User: The target is the mRNA interferase toxin RelE from Escherichia coli.

Target sequence: MAYFLDFDERALKEWRKLGSTVREQLKKKLVEVLESPRIEANKLRGMPDCYKIKLRSSGYRLVYQVIDEKVVVFVISVGKRERSEVYSEAVKRIL

Starting antibody Fv, with heavy (HC) and light (LC) chains each numbered sequentially: VH: QVQLVQSGAEVKKPGSSVKVSCKASGYNLRKHDTHWVRQAPGQGLEWMGEIFALLRLTDYNQRFKGRVTITADESTSTAYMELSSLRSEDTAVYYCARTDPNYGGTIAIWGQGTLVTVSS VL: DIVMTQTPLSLSVTPGQPASISCRSSQSLLSVDGKNKLHWYLQKPGQSPQLLIYEASNRFSGVPDRFSGSGSGTDFTLKISRVEAEDVGVYYCMQSAQAPPTFGQGTKLEIK

The predicted pose of the binder on its target:
């Protein structure tokens, strides 16, 4: 039923640099995502099967790709939203 | 009641590996962070790593990179820490511990500790 | 890694007298949620560590009110208003603001 979580190597480094509060907030969201990862409201335009999790209070975002063939939610990038850096890094990494 | 019970003391030779178990009772191991902390004789506390089994997320202190593996067996409610390529400096008491969301999400519940002695 | 520095490293106290332990961090421990991610633990002789104070100033369940924590940012203090024999052991501060969590060196409290 639930998907497995996996990380791009660069995304894992970004994840490990997160402060504990942000990390815990994203963990809660990821638990929900793994049960049903295709949340249309969070789908990213121009990036097939990619979705976002955003934390409004801190400005952090996480981008993931759903890989149904492997039953995996693959985290592509993690970071602050303010410069669109999370999305631009995600595009580079799926290319 | 929430409790962590660890495996017994071990004596190991340099170059071998040790795997310490930590049995959780009174809660769902899957839904809580489990940490491993060690203490060499007469020394302070040193964080080794953690696991959040639900997401299969692990994190390790870079000091131990490549030598520490932390796992969980949800069917037996047991976490494990394996330390490889043992050296005499790895002689320590090894603790497992759990966070508690009611207390800032910090480590609040500790196992009794497992002494690992590494000697020729 | 955030370096945690405790002072003093050893403290000998006459029963009934106050004690104070300082903990300084190399970076601010104030998180985006407005909480200082600094915690205090006591390890009594022969025992596992036990939580005393979480998030700088909140007492853990069952901890006597003679223990208090204060501070913000990079400077934190644990105070014991009147030391009792049962307070002997080693006190550690620990930060959970950034991975890896790190501990201070410990402060050994003894009864004189």
């Amino acid at each position: 039923m639930a998907y497995f979580l996996d990380f791009d190597e660069r995304a894992l480094k970004e994840w490990r640099k997160l402060g504990s509060t942000v990390r815990e907030q994203l963990k809660k969201k990821l638990v929900e995502v793994l049960e049903s990862p295709r949340i249309e409201a969070n789908k990213l335009r121009g990036m097939p099967d990619c979705y976002k999790i955003k934390l409004r209070s801190s400005g952090y975002r996480l981008v993931y790709q759903v890989i149904d063939e492997k039953v995996v939610v693959f985290v592509i990038s993690v970071g602050k939203r303010e410069r669109s850096e999370v999305y631009s890094e995600a595009v580079k990494r799926i290319l | 009641q929430v409790q962590l019970v660890q495996s017994g003391a071990e004596v190991k030779k340099p170059g071998s590996s040790v795997k310490v178990s930590c049995k959780a009772s009174g809660y769902n191991l899957r839904k809580h962070d489990t940490h491993w902390v060690r203490q060499a004789p007469g020394q302070g506390l040193e964080w080794m790593g953690e696991i959040f089994a639900l997401l299969r997320l692990t994190d390790y202190n870079q000091r131990f990179k490549g030598r520490v593996t932390i796992t969980a067996d949800e069917s037996t409610s047991t976490a494990y820490m394996e330390l490889s390529s043992l050296r005499s400096e790895d002689t320590a008491v090894y603790y497992c511990a759990r966070t508690d969301p009611n207390y800032g999400g910090t480590i609040a519940i500790w196992g009794q500790g497992t002494l690992v002695t590494v000697s020729s | 890694d955030i370096v945690m520095t405790q002072t003093p490293l050893s403290l000998s106290v006459t029963p009934g007298q106050p004690a104070s332990i300082s903990c300084r961090s190399s970076q601010s421990l104030l998180s985006v949620d407005g909480k200082n991610k600094l915690h205090w633990y006591l390890q009594k002789p022969g025992q596992s560590p036990q939580l005393l104070i979480y998030e700088a100033s909140n007492r853990f369940s069952g901890v006597p009110d003679r223990f208090s924590g204060s501070g913000s940012g990079t400077d934190f203090t644990l105070k014991i208003s009147r030391v009792e024999a049962e307070d002997v052991g080693v006190y550690y501060c620990m930060q959970s603001a950034q991975a890896p969590p790190t501990f201070g060196q410990g402060t050994k409290l003894e009864i004189k």

All structures and outcomes here are computed predictions, with no experimental measurement behind them. How does the candidate HC D33R + HC L55Y fare?

Expert: It underperforms the starting sequence by a wide margin in silico. HC D33 originally forms a salt bridge with RelE K27, while HC L55 nestles among RelE L5, K27, L30, V31 and L34. Arginine may repel the lysine and tyrosine may crowd that largely hydrophobic patch, but no reliable pose emerges to show either. The start remains the parent sequence, the best so far and the basis for comparison.

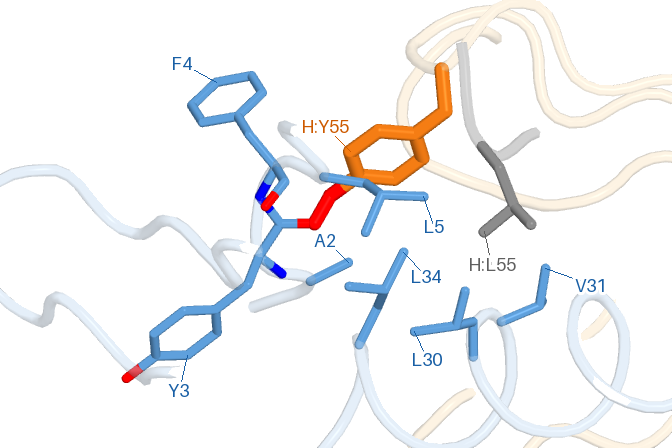
HC L55Y is shown with the old side chain in gray, the new in orange, and RelE residues including L5, L30, V31 and L34 in blue. Dashes in these pictures mark polar contacts in a single prediction; the text follows the consensus of the predictions, so the two can differ.

User: What about LC F60A + LC A97G?

Expert: This candidate ties with the parent sequence, which stays. LC position 60 has no consistent target contact either way. LC A97 makes a backbone hydrogen bond with RelE S20, whereas glycine only grazes that region. A few contacts disappear elsewhere too, so the contacts do not explain the tie.

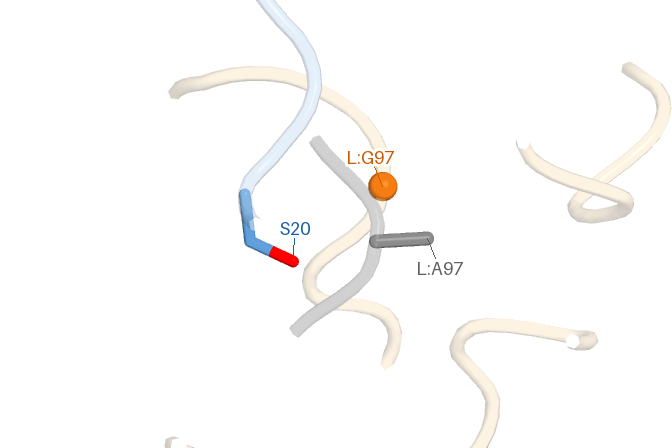
LC A97G is shown beside RelE S20.

User: And HC L54V + LC D33Y?

Expert: Performance is about level, so neither substitution is kept. The shorter valine at HC 54 hardly reaches RelE V31. LC Y33 trades the aspartate's hydrogen bond to RelE T21 for bonds to Q25 and S58, and also rests against V22. The pose shifts, with gains and losses that may cancel.

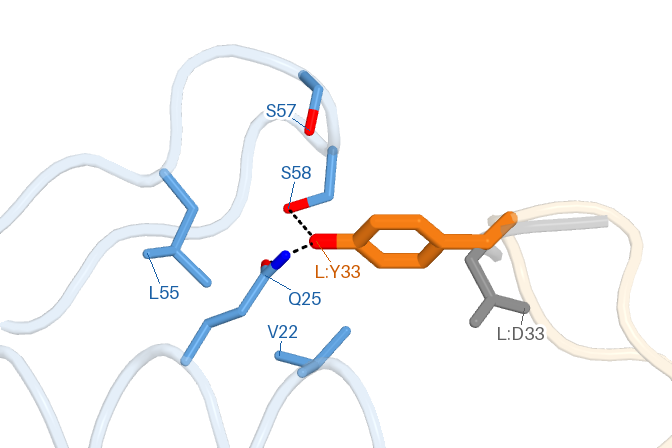
LC D33Y appears near RelE V22, Q25 and S58, with the old binder overlaid on the new pose.

User: What happens with LC S96Y + LC A97P?

Expert: The pair heavily underperforms the parent sequence and is dropped. Both original CDR-L3 residues hold RelE S20 through backbone hydrogen bonds. Proline lacks an amide hydrogen and restricts the loop, while tyrosine adds bulk. Either could disturb this close approach, though the complex is too uncertain to inspect.

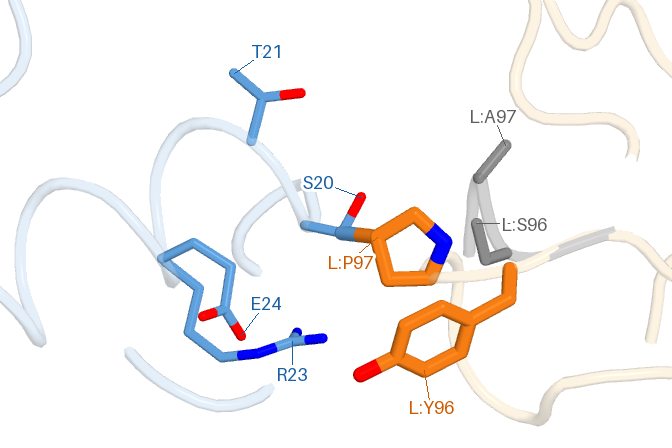
LC S96Y + LC A97P appears near RelE S20, T21, R23 and E24, with the old binder overlaid on the new pose.

User: How does HC E50Y + HC T58Q compare?

Expert: It roughly matches the parent sequence and is set aside. Tyrosine at HC 50 gives up a salt bridge with RelE R23, while HC Q58 gains a backbone hydrogen bond to RelE R16. That salt bridge appears dispensable in this setting.

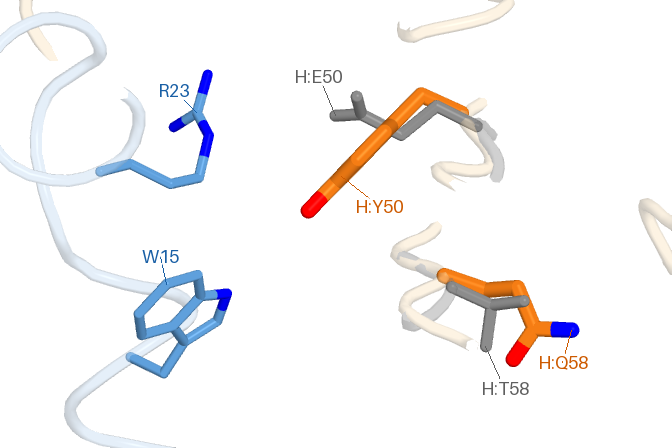
HC E50Y + HC T58Q is drawn with RelE W15 and R23.

User: What does HC D33S + HC F52Y do?

Expert: It outperforms the parent sequence in silico and takes its place. In CDR-H1, HC D33 pairs with RelE K27 but also sits near the like-charged RelE E24. Serine removes that repulsion and still hydrogen bonds to the lysine. HC E50 now supplies the salt bridge, although it too comes close to RelE E24. HC Y52 lies against RelE K27 and V31, as phenylalanine does. Charge relief is a plausible explanation, but the two substitutions are not separated.

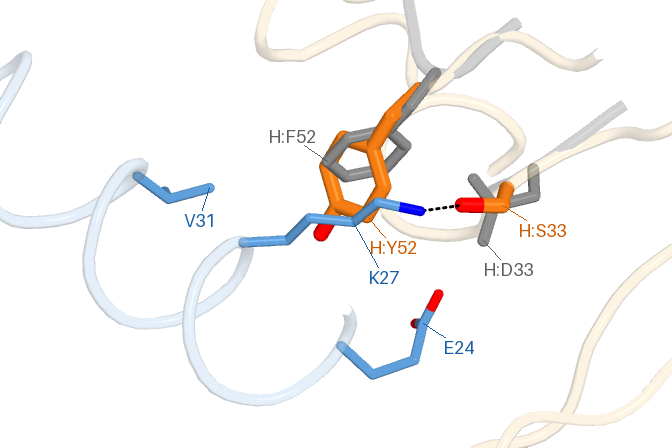
HC D33S + HC F52Y is shown with RelE E24, K27 and V31.

User: What about HC S33H + HC G105Q?

Expert: This one underperforms the new parent sequence and is discarded. Histidine hydrogen bonds to RelE E24 as well as K27, and glutamine in CDR-H3 only brushes E24. Meanwhile, HC E50 loses its salt bridge and HC Y52 loses contact with RelE V31. The larger residue at HC 33 may unsettle its neighbors.

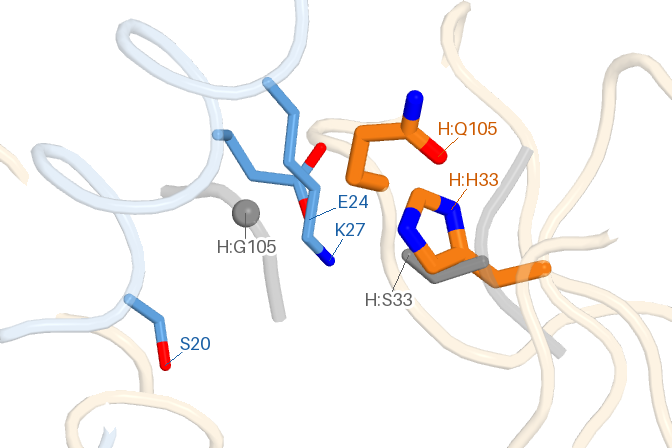
HC S33H + HC G105Q is drawn near RelE S20, E24 and K27.

User: And HC Y52F + LC S96D?

Expert: It underperforms, leaving the parent sequence in place. Phenylalanine retains the ring contacts with RelE K27 and V31. Aspartate loses one of serine's backbone hydrogen bonds to RelE S20 but fits snugly against it, and LC K37 gains a bond to the same residue. These contacts offer no clear reason for the decline.

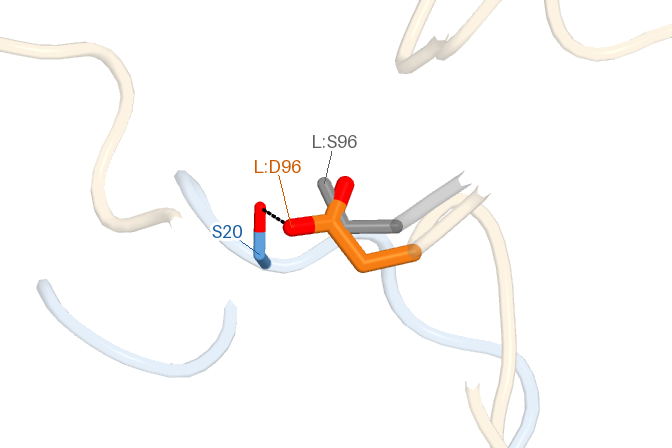
LC S96D is shown next to RelE S20.

User: How does HC R56F + LC S96L fare?

Expert: It underperforms sharply and is not retained. Phenylalanine at HC 56 leans on RelE F4 just as arginine does. Leucine at LC 96 keeps one backbone bond to RelE S20, but its side chain cannot hydrogen bond. The HC E50 salt bridge also disappears. A hydrophobic group may suit this polar spot poorly, although losing the arginine could matter too.

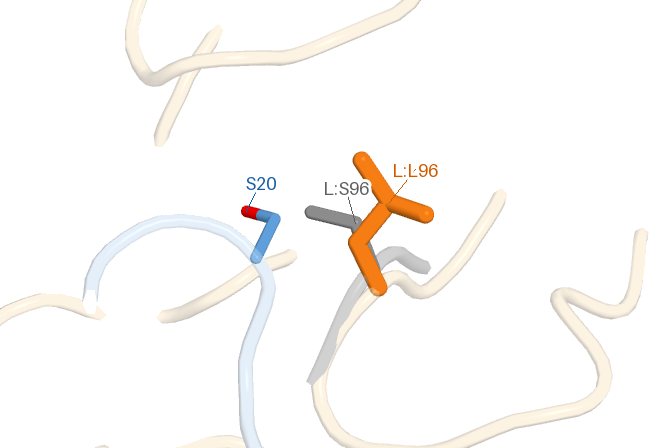
LC S96L is shown next to RelE S20.

User: What is the result for HC Y52D + HC D59W?

Expert: The candidate greatly underperforms, so the parent sequence stands. These CDR-H2 substitutions remove both the ring lying on RelE K27 and V31 and the carboxylate paired with RelE R16. Either loss could be costly, but there is no trustworthy pose in which to place the new residues.

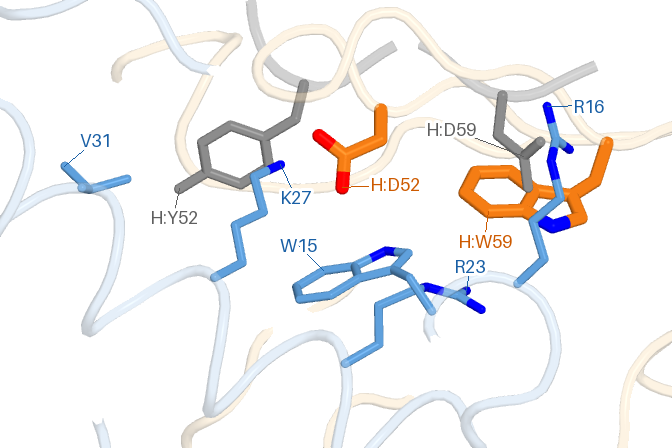
HC Y52D + HC D59W is drawn with RelE W15, R16, R23, K27 and V31.

User: What about HC G105Y + LC S96D?

Expert: It outperforms in silico and becomes the parent sequence. HC G105 hardly meets the target, whereas tyrosine lies against T21 and E24 on a RelE helix. LC D96 again fits against and hydrogen bonds to RelE S20, joined by LC K37. Since LC S96D also occurs in an underperforming pair, the added surface of the tyrosine is the likelier contributor, though neither is tested alone.

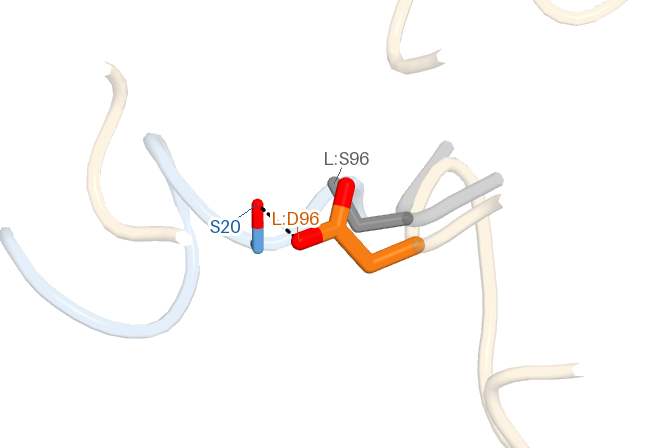
LC S96D is drawn beside RelE S20.

User: And HC L57W + HC T99Y?

Expert: Together they underperform the updated parent sequence and are left out. Tryptophan keeps leucine's contacts with RelE L5, W15 and K27 and adds F7. Tyrosine reaches RelE S20 and E24, where threonine only skims E24. The added contacts do not account for the result; crowding by two large rings is one possibility.

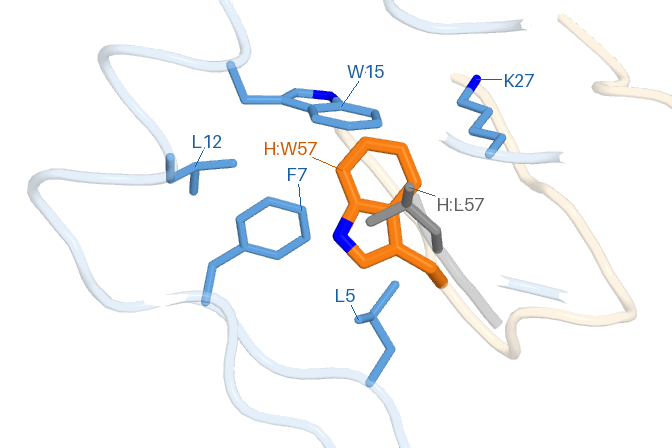
HC L57W is shown among RelE L5, F7, L12, W15 and K27.

User: How does LC V32L + LC A97K do?

Expert: It underperforms, and the parent sequence is unchanged. Leucine preserves valine's contact with RelE Y60 and also engages K80. LC K97 keeps alanine's backbone bond to RelE G19. Nothing in these contacts explains the drop, though extra positive charge may be unwelcome near RelE R16 and K17.

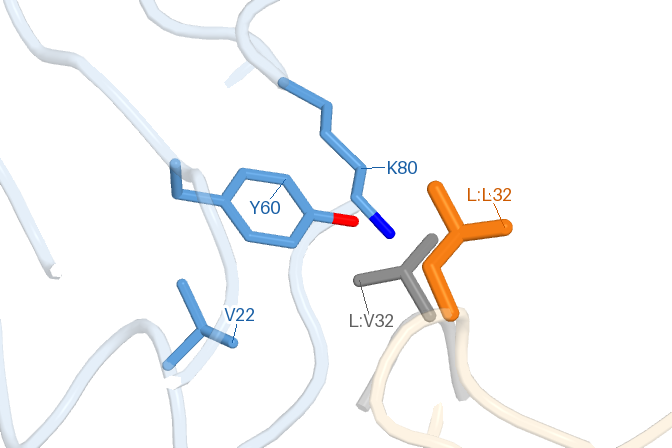
LC V32L is drawn with RelE V22, Y60 and K80.

User: What does LC K37N + LC Q98E give?

Expert: The result is essentially unchanged, and neither is adopted. Glutamate adds a salt bridge to the contact glutamine already makes with RelE K17. The shorter asparagine, however, loses lysine's hydrogen bonds to RelE S20 and T21. One effect may offset the other.

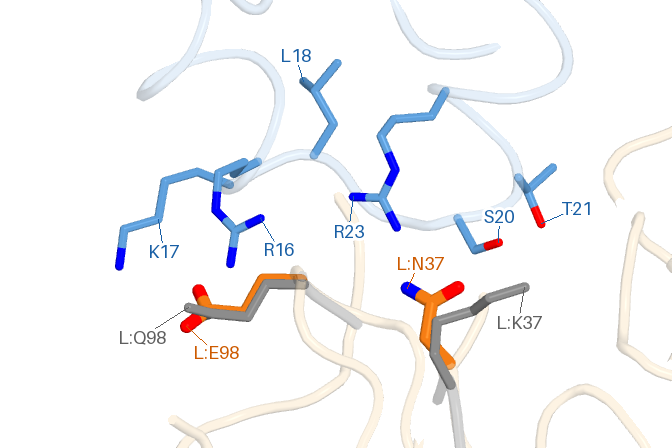
LC K37N + LC Q98E appears with RelE residues including K17, S20 and T21.

User: What about HC L54A + LC P100L?

Expert: This candidate slightly outperforms in silico, and both substitutions enter the parent sequence. Alanine still touches RelE V31, suggesting that a small side chain suffices at HC 54. LC position 100, in CDR-L3, has no persistent target contact before or after. The contacts leave this small gain unexplained.

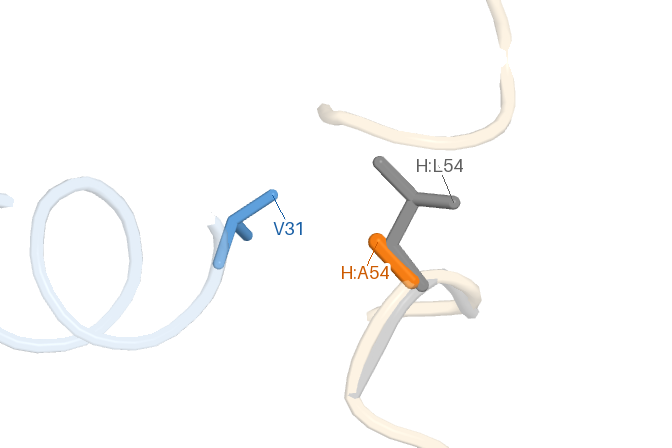
HC L54A is shown beside RelE V31.

User: And HC L55W + LC A99W?

Expert: It falls far short of the parent sequence and is dropped. HC W55 occupies leucine's hydrophobic patch and also reaches RelE W15, while LC W99 keeps alanine's contacts with RelE R16. However, HC R56 loses RelE F4, and HC L57 loses RelE W15 and K27. The bulk at HC 55 may displace these neighbors, which would also fit the earlier candidate with tyrosine there.

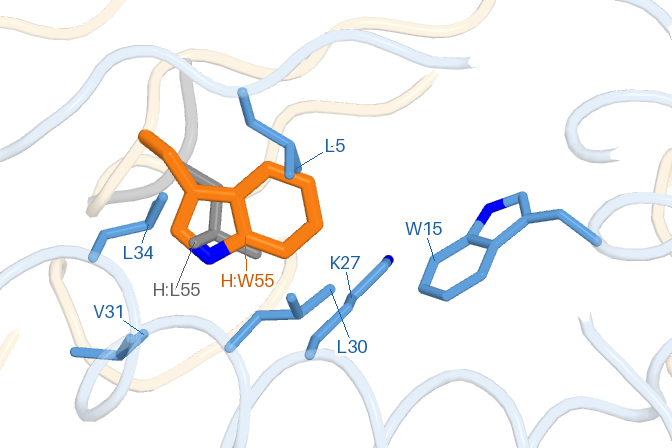
HC L55W is drawn among RelE L5, W15, K27, L30, V31 and L34.

User: How does HC Y52F + LC D33N compare?

Expert: It comes out even with the parent sequence, which is retained. Either ring at HC 52 covers RelE K27 and V31, and either residue at LC 33 makes only glancing contact with RelE T21. The tyrosine hydroxyl therefore seems inessential in this background.

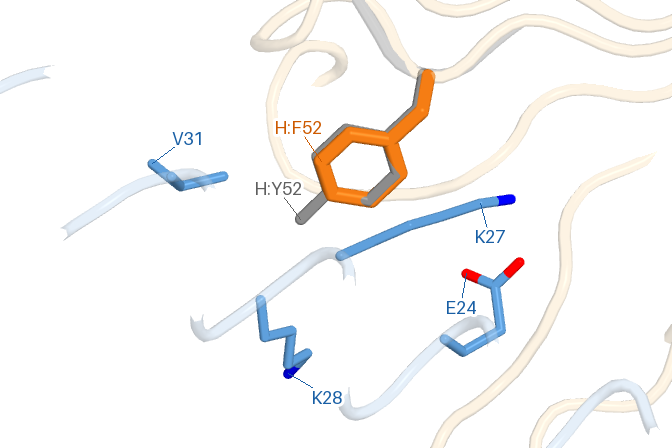
HC Y52F is shown with RelE E24, K27, K28 and V31.

User: What happens with HC T99V + LC Q98R?

Expert: There is no appreciable change, so the parent sequence stays. Valine sits more closely against RelE E24 than threonine does, while arginine loosens glutamine's contact with RelE K17. Elsewhere, HC E50 gains a salt bridge with RelE R23 and LC A99 lets go of RelE R16, possibly balancing out.

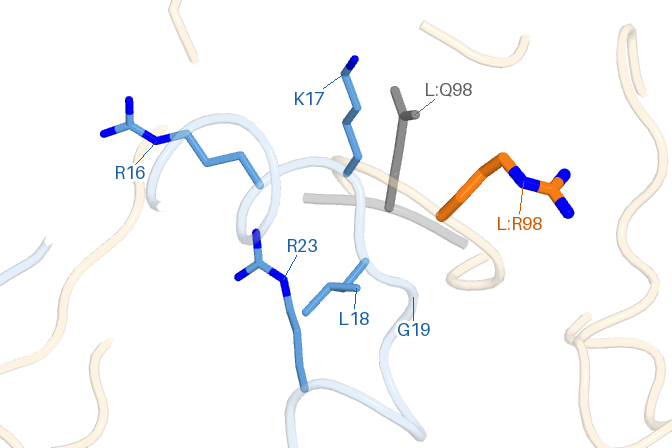
LC Q98R appears near RelE R16, K17, L18, G19 and R23.

User: Which design ranks highest overall?

Expert: The one carrying HC D33S + HC F52Y + HC L54A + HC G105Y + LC S96D + LC P100L. It far outperforms the starting sequence in silico, and its interface is predicted with confidence.

Its sequence: VH: QVQLVQSGAEVKKPGSSVKVSCKASGYNLRKHSTHWVRQAPGQGLEWMGEIYAALRLTDYNQRFKGRVTITADESTSTAYMELSSLRSEDTAVYYCARTDPNYGYTIAIWGQGTLVTVSS VL: DIVMTQTPLSLSVTPGQPASISCRSSQSLLSVDGKNKLHWYLQKPGQSPQLLIYEASNRFSGVPDRFSGSGSGTDFTLKISRVEAEDVGVYYCMQDAQALPTFGQGTKLEIK

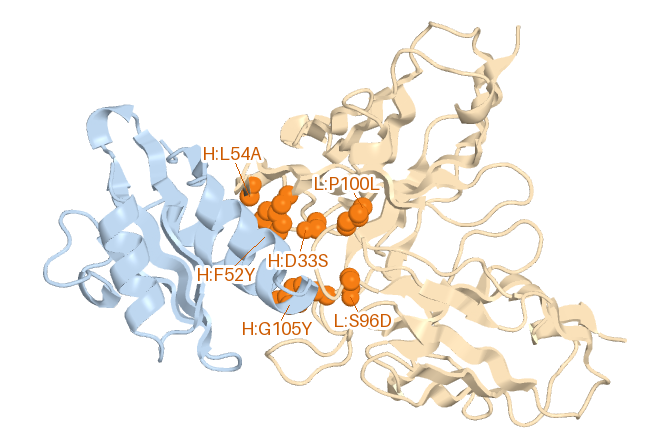
The whole complex shows RelE in pale blue and the binder in pale orange, with side chains that differ from the start as orange spheres.

User: What does RelE want from a binder?

Expert: Because the substitutions come in pairs, preferences at single positions are inferences. In CDR-H2, the predictions favor moderate hydrophobic side chains: HC L55 on the patch around RelE L5, L30, V31 and L34, and HC L57 against RelE W15. They also favor an aromatic ring at HC 52 over RelE K27 and V31, while alanine is enough at HC 54.

Around RelE E24 and K27, the favored arrangement is a small, neutral hydrogen-bonding residue at HC 33, with HC E50 supplying the salt bridge and HC Y105 lying along the helix. HC D59 pairs with RelE R16. On the light chain, the backbone of LC 96, 97 and 99 holds the stretch from RelE R16 to S20, supported by LC K37 and a short polar side chain at LC 96.

The predictions disfavor candidates with large rings at HC 55 or 57, arginine or histidine at HC 33, or bulky hydrophobic residues at LC 96. The same goes for proline or lysine at LC 97, and for removing the HC 52 ring together with the HC 59 charge. Extra contacts alone do not ensure stronger predicted binding, especially when neighboring residues lose theirs.